Mutations in a nanobody modelled against a bacterial SnoaL-like domain-containing protein

The site on this bacterial SnoaL-like domain-containing protein posed a mixed chemical problem. Nonpolar side chains on its helices lay beside acidic loops and exposed backbone, so a binder had to cover a greasy surface while satisfying the polar groups around it.

Target sequence: MKRKEFIRQLLRCVDARDAGTFLAFLSNDVTFRFGNSEAVRGKAEVHTVVDLFFQSIRSLRHDILEQWEQGDASICHGLVTYTRVDSSTLTVPFANIFNFKDELISEYYIFADVSELHKAPQLAHPTK

Starting nanobody: EVQLVESGGGLVQAGGSLRLSCVASGITLSSDHLAWYRQPPGNERDWVATITRKRTEYADSVKGRFTVSRDNAKNTLYLQMNSLEPEDTATYYCWDILRNIWGQGTLVTVSS

Co-folded model of the target and the binder:
Amino acid sequence: MKRKEFIRQLLRCVDARDAGTFLAFLSNDVTFRFGNSEAVRGKAEVHTVVDLFFQSIRSLRHDILEQWEQGDASICHGLVTYTRVDSSTLTVPFANIFNFKDELISEYYIFADVSELHKAPQLAHPTK
Amino acid sequence: EVQLVESGGGLVQAGGSLRLSCVASGITLSSDHLAWYRQPPGNERDWVATITRKRTEYADSVKGRFTVSRDNAKNTLYLQMNSLEPEDTATYYCWDILRNIWGQGTLVTVSS
């Protein structure tokens, strides 16, 4: 099984901000949760919420540092850099937990603190 | 040279059928994680179907009308499209997900 490569390919699709292409990685009954948001179910709902998020930013990029697997579970963590619509950036650590069913992702949980992502841009200036 | 080539597109009347082929050359198609996508004129690519070793999943808009199959001896993935509607008009692409290889597309036009 090449699940580590499958997840790397998924994140390449996410970094391309192509909400439609990453749907091929998910089961029809997928459960998806981004940060502190309520979980959503089904490819159509996931497509909608992910597309709305992509519209709220200029770009993103995941740098995967490590990946682990146990049974049908896969975990990756690393750094994600968001570029805001005003071109300022936010880099935070992230972790994703994936559970597989029939070789597709049936559960997709994103853990990242994005509380600073949509704050006023003047707060992005480092004090030191 | 590694490539995927779609064929079988064309002009068809609403209610008609077409069978698309996706033939791999230079590689053997992955045994798992293949997809069909379509791009309607002036729109983003839409997911149509995903094939794994264990099942095929379809978009709701095509479920019951489209069927995916494969012929390993011919290194070919098929999309059988029945009961075609004008909204099925698009360029259709196959995707080998793990290799990240797309075909060039084949145009399907469904007239009313």

All structures and outcomes here were computed, with each verdict resting on a predicted interface and none on an experiment. Residues are numbered sequentially along each chain, not by an antibody scheme. Every mutation was in the nanobody, and each step was compared with the parent, the best design up to that point.

Step 1 changed alanine 35 to histidine, tyrosine 58 to histidine and leucine 98 to phenylalanine. Ala35 and Tyr58 had grazed target Ala24 and Asn28, respectively, and Leu98 in CDR3 had rested on target Phe6. The modelled interface deteriorated sharply, leaving no reliable pose. The larger rings at 35 and 98 may have crowded the helices.

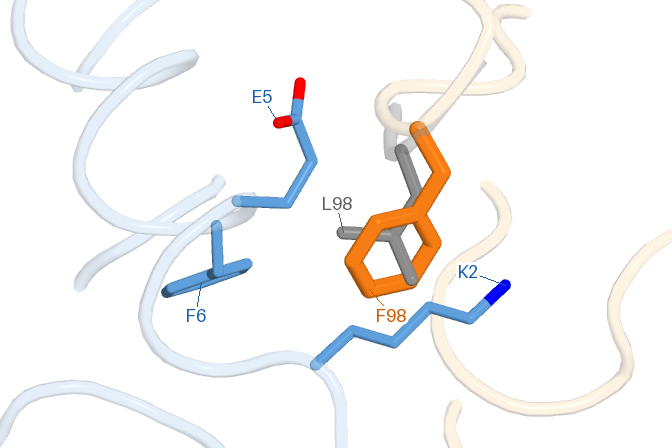
Leucine 98 to phenylalanine, overlaid on the parent's pose near target Lys2, Glu5 and Phe6, with the old side chain gray, the new one orange and target residues blue. The close-ups each come from a single predicted structure, whose polar contacts are dashed; the text follows the consensus of the predictions, so the two can differ.

Step 2 mutated threonine 50 to tryptophan and lysine 54 to histidine in CDR2. Thr50 had hydrogen-bonded to the backbone of target Ala24, and Lys54 had lain against target Asp102. The variant was predicted to bind far more weakly and could not be placed with confidence. An indole plausibly could not fit where a small hydroxyl had reached the backbone.

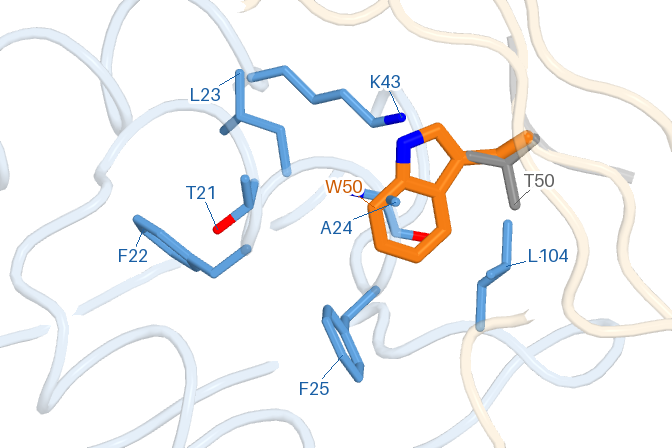
Threonine 50 to tryptophan, overlaid on the parent's pose near target Ala24, Lys43 and Leu104.

Step 3 changed arginine 55 to serine and tyrosine 58 to leucine. Arg55 had formed a salt bridge with target Asp102, while Tyr58 had only brushed target Asn28. The modelled interface improved greatly, and this variant became the parent. Ser55 still touched Asp102, and Leu58 remained marginal. The salt bridge was evidently dispensable, and smaller side chains may have let CDR2 settle better, although neither mutation was tested alone.

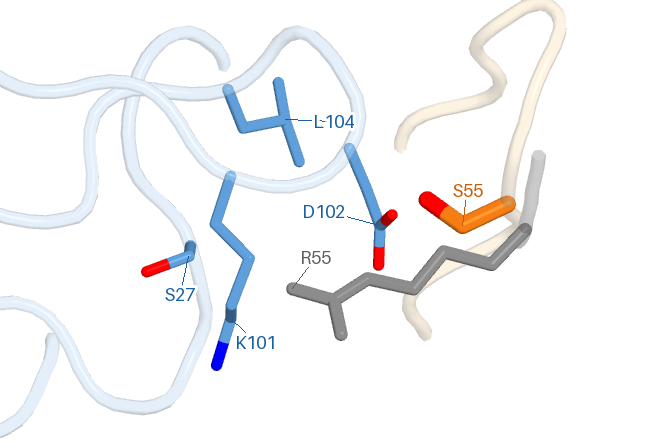
Arginine 55 to serine, with target Ser27, Asp102 and Leu104.

Step 4 changed serine 31 to aspartate and isoleucine 97 to leucine. Ser31 in CDR1 had skimmed target Lys2, and Ile97 had sat on target Phe25. Predicted binding was essentially unchanged, so the parent stayed. Leu97 reached Ala24 as well as Phe25, while Asp31 found no steady partner.

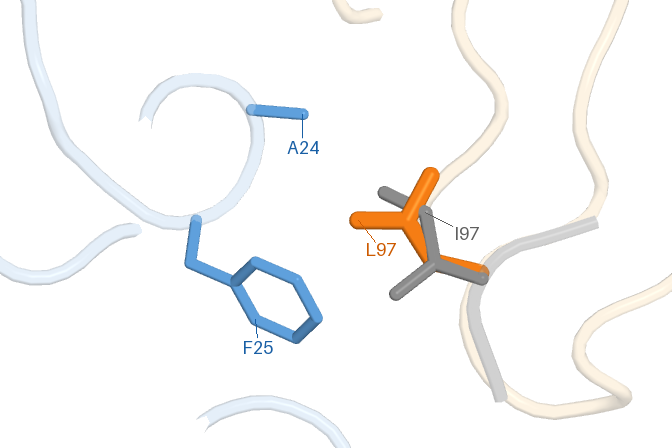
Isoleucine 97 to leucine, with target Ala24 and Phe25.

Step 5 changed aspartate 32 to asparagine, threonine 52 to asparagine and asparagine 100 to arginine. Asp32 had paired with target Lys2, close to the like-charged Glu103. Thr52 had bonded to the target's Asp102 backbone and contacted Glu103 and Leu104, and Asn100 had grazed target Gln9 and Arg12. Much weaker binding was predicted, with no dependable pose. Disturbing the fit of Thr52, or bringing arginine near Arg12, could have been responsible.

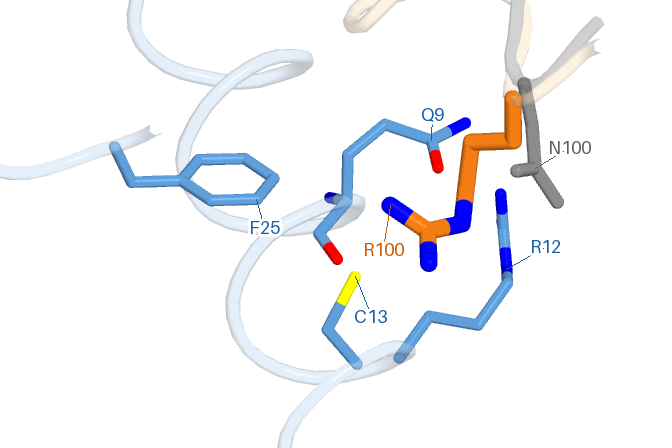
Asparagine 100 to arginine, overlaid on the parent's pose near target Gln9 and Arg12.

Step 6 combined threonine 28 to aspartate with serine 31 to aspartate and isoleucine 97 to leucine. Thr28 had made no steady contact, Ser31 had skimmed target Lys2, and Ile97 had covered target Phe25. The modelled interface improved, and all three were carried forward. Leu97 again spanned Ala24 and Phe25, and binder Ser55 gained a hydrogen bond to the Asp102 backbone. Binder Asp32 lost both its salt bridge and its unfavorable proximity to Glu103. Only Asp28 distinguished this variant from step 4, yet it had no steady contact, so its benefit was presumably indirect.

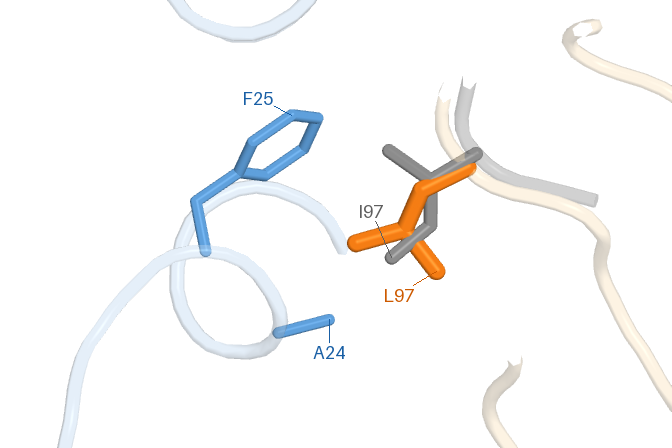
Isoleucine 97 to leucine in the step 6 variant, with target Ala24 and Phe25.

Step 7 mutated arginine 53 to valine and leucine 98 to proline. Arg53 had formed a salt bridge with target Glu103, and Leu98 had contacted target Phe6. The result was a large deterioration in the modelled interface. Val53 scarcely reached Glu103, Pro98 met target Met1 instead of Phe6, and binder Ser55 lost its backbone bond. Giving up both a charge pair and nonpolar cover probably explained the decline.

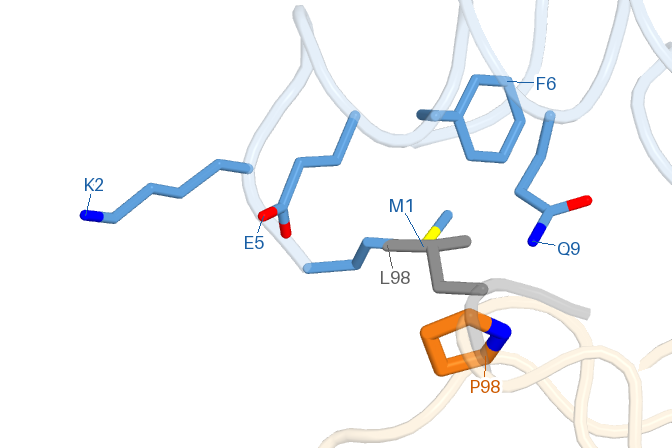
Leucine 98 to proline, with target Met1, Lys2 and Phe6.

Step 8 changed histidine 33 to phenylalanine, threonine 50 to asparagine and lysine 54 to arginine. His33 had touched target Met1, Phe6 and Glu103, bonding to the Glu103 backbone. Thr50 had lightly met target Ala24, Lys43 and Leu104, and Lys54 had lain on target Asp102 and Glu103. This variant was predicted to bind much more weakly. Asn50 bonded to the Ala24 backbone, but Arg54 left Asp102, and binder Ser55 lost its bond there. Phe33 packed broadly but could not hydrogen-bond, suggesting that packing did not replace polar anchoring.

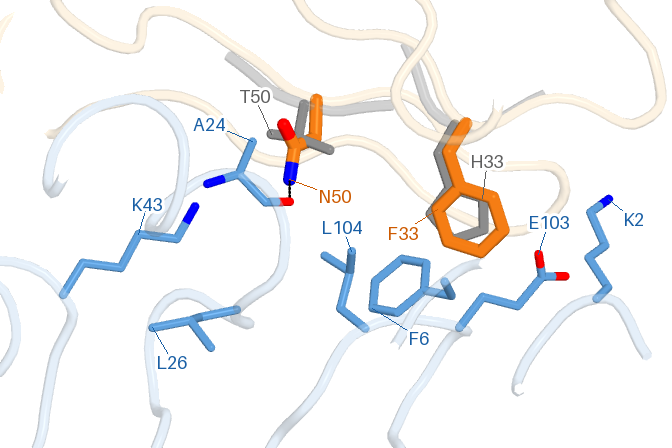
Histidine 33 to phenylalanine and threonine 50 to asparagine, with target Phe6, Ala24, Glu103 and Leu104.

Step 9 changed tryptophan 95 to histidine and leucine 98 to valine. Trp95 had covered target Cys13, Thr21, Ala24 and Phe25, and Leu98 had touched target Phe6. Tighter binding was predicted, making this the new parent. His95 only grazed Thr21, whereas Val98 contacted Lys2, Glu5 and Phe6. In the binder, Arg45 gained a hydrogen bond to Thr21 and Asn100 settled on Gln9, though Tyr37 lost its backbone bonds to Gly20 and Thr21. Less bulk may have let CDR3 seat better along the N-terminal helix, but the two contributions were not separated.

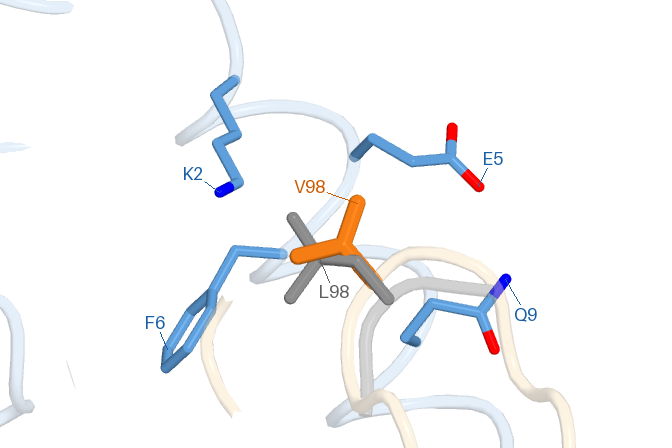
Leucine 98 to valine, with target Lys2, Glu5, Phe6 and Gln9.

Step 10 changed alanine 35 to threonine, serine 55 to aspartate and asparagine 100 to glycine. The old residues had, respectively, brushed target Ala24, bonded to the target's Asp102 backbone and rested on target Gln9. The modelled interface deteriorated severely, and no confident pose emerged. Repulsion between Asp55 and Asp102 was one likely contributor.

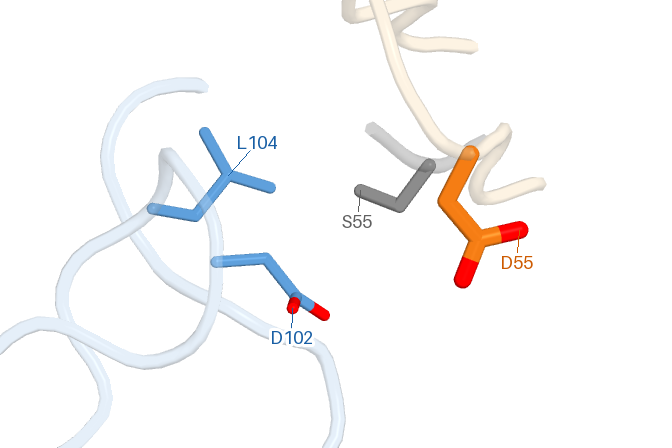
Serine 55 to aspartate, with target Asp102 and Leu104.

Step 11 mutated histidine 33 to arginine and leucine 97 to isoleucine. His33 had bridged target Phe6 and the Glu103 backbone, and Leu97 had covered target Ala24 and Phe25. Predicted binding fell steeply, with no settled placement. Since isoleucine had been tolerated in earlier parents, suspicion fell on Arg33, whose long charged chain may not have suited the space beside Phe6.

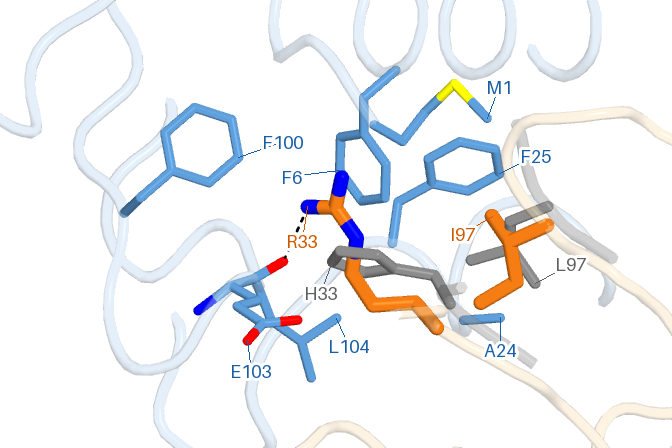
Histidine 33 to arginine and leucine 97 to isoleucine, with target Phe6, Ala24, Phe25 and Glu103.

Step 12 changed aspartate 31 to glutamine, serine 55 to isoleucine and asparagine 100 to leucine. The Asp31 backbone had bonded to target Lys2, Ser55 had bonded to the target's Asp102 backbone, and Asn100 had touched target Gln9. Far weaker binding was predicted, without a trustworthy pose. Nonpolar side chains at 55 and 100 were probably poor matches for their polar neighbors.

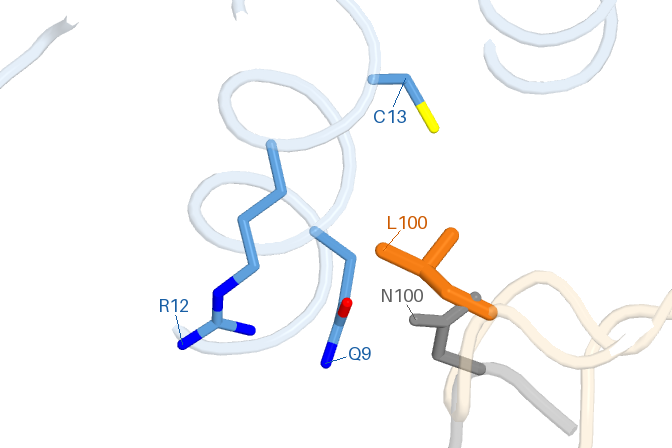
Asparagine 100 to leucine, with target Gln9, Arg12 and Cys13.

Step 13 changed serine 55 to glutamine and valine 98 to glutamine. Ser55 had held the target's Asp102 backbone, and Val98 had lain against target Lys2, Glu5 and Phe6. The modelled interface deteriorated markedly. Gln98 retained only Phe6. Gln55 bonded to the Glu103 backbone and touched Leu104, while binder Thr52 switched to Glu103 and Lys54 left Asp102. The longer side chain seemed to have shifted CDR2 along the acidic loop.

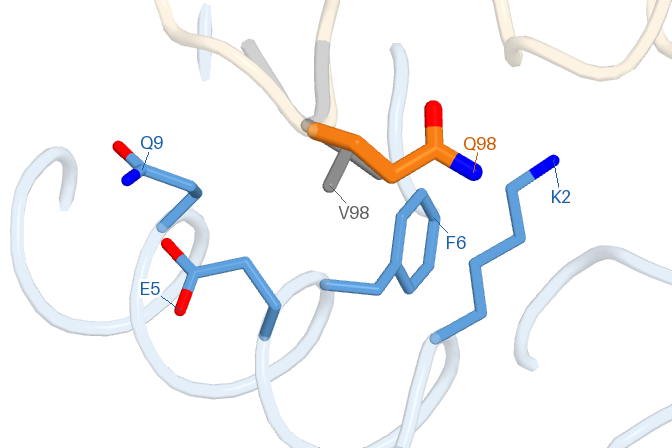
Valine 98 to glutamine, with target Lys2, Glu5 and Phe6.

Step 14 mutated serine 55 to asparagine and glutamate 57 to proline. Ser55 had bonded to the target's Asp102 backbone, and Glu57 had contacted target Ser27, Asn28 and Leu104, bonding to the Asn28 backbone. The variant was predicted to bind far more weakly and had no reliable pose. Proline could not supply that hydrogen bond and may have distorted the strand.

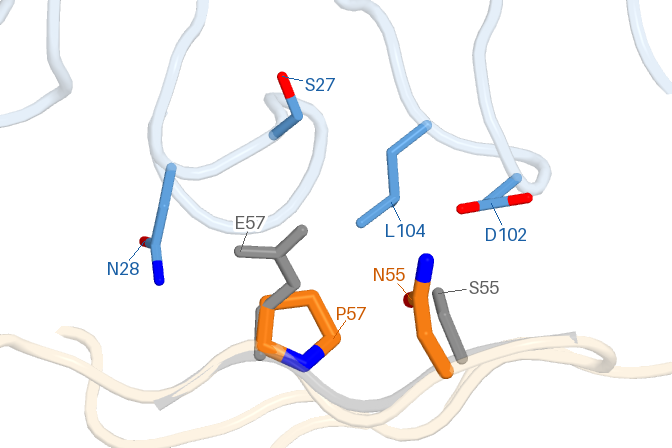
Glutamate 57 to proline and serine 55 to asparagine, overlaid on the parent's pose near target Ser27, Asn28, Asp102 and Leu104.

Step 15 changed threonine 50 to isoleucine and serine 55 to tyrosine. These residues had bonded to the target backbone at Ala24 and Asp102, respectively, with Thr50 also touching Leu104. A large deterioration followed in the modelled interface, and the placement became uncertain. Both mutations put bulk where a small hydroxyl had been, which probably hindered close approach.

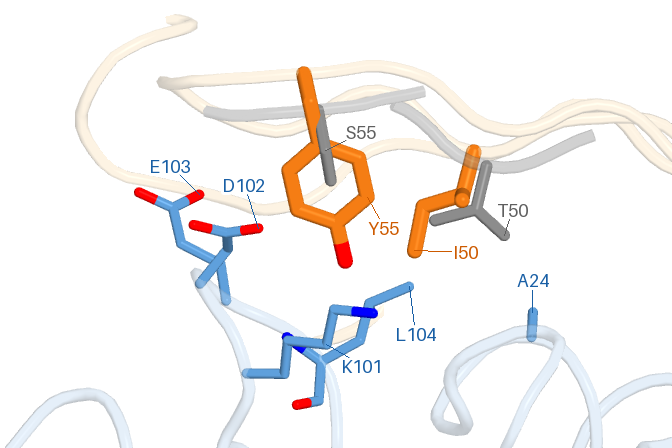
Serine 55 to tyrosine and threonine 50 to isoleucine, with target Ala24, Asp102 and Leu104.

Step 16 changed threonine 50 to serine and arginine 53 to lysine. Thr50 had engaged the target's Ala24 backbone and Leu104, and Arg53 had paired with target Glu103. Weaker binding was predicted. Ser50 only brushed Ala24, and Lys53 touched Glu103 without a salt bridge. Threonine's methyl group and arginine's guanidinium may have positioned contacts that these close substitutes could not keep.

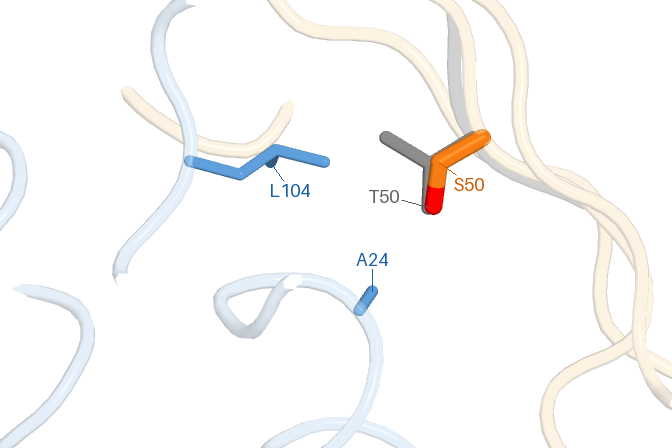
Threonine 50 to serine, with target Ala24 and Leu104.

Step 17 changed leucine 58 to tyrosine, leucine 97 to isoleucine and valine 98 to aspartate. The Leu58 backbone had bonded to target Asn28, Leu97 had covered target Ala24 and Phe25, and Val98 had met target Lys2, Glu5 and Phe6. The modelled interface deteriorated greatly. Tyr58 only grazed Asn28, Ile97 added Phe6, and binder Arg45 lost its links to target Asp18 and Thr21. Asp98 formed a salt bridge with Lys2 but left Glu5 and Phe6, suggesting that a charge was a poor trade for nonpolar packing here.

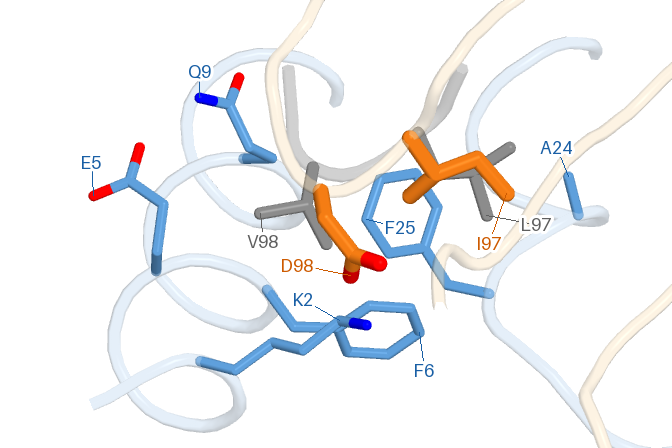
Leucine 97 to isoleucine and valine 98 to aspartate, with target Lys2, Glu5, Phe6, Ala24 and Phe25.

The best design overall came from step 9. It carried Asp28, Asp31, Ser55, Leu58, His95, Leu97 and Val98, had a confidently modelled interface, and was predicted to bind far more tightly than the starting nanobody.

Final sequence: EVQLVESGGGLVQAGGSLRLSCVASGIDLSDDHLAWYRQPPGNERDWVATITRKSTELADSVKGRFTVSRDNAKNTLYLQMNSLEPEDTATYYCHDLVRNIWGQGTLVTVSS

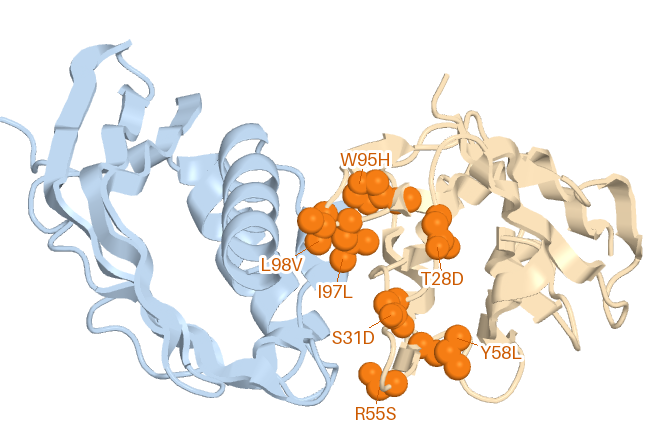
The final complex, with the target pale blue, the binder pale orange and side chains that differ from the start as orange spheres.

The predictions favored compact aliphatic side chains against the target's helices, with binder Leu97 on Ala24 and Phe25 and binder Val98 on Lys2, Glu5 and Phe6. Framework Tyr37, Trp47 and Trp102 covered the stretch from target Gly20 to Ala24, with binder Arg45 pairing with Asp18. Elsewhere they favored closely fitted polar side chains aimed at target backbone: Thr50 at Ala24, Thr52 and Ser55 at Asp102, His33 at Glu103, and Glu57 at Asn28. Binder Arg53 supplied a salt bridge to Glu103, and Asn100 a neutral polar contact with Gln9. Because mutations always came in groups, single-position preferences remain inferences. The predictions argued against added bulk at 35, 50 or 55, acid facing target Asp102, proline at 57 or 98, aromatic or polar residues at 98, and trading backbone hydrogen bonds for extra packing.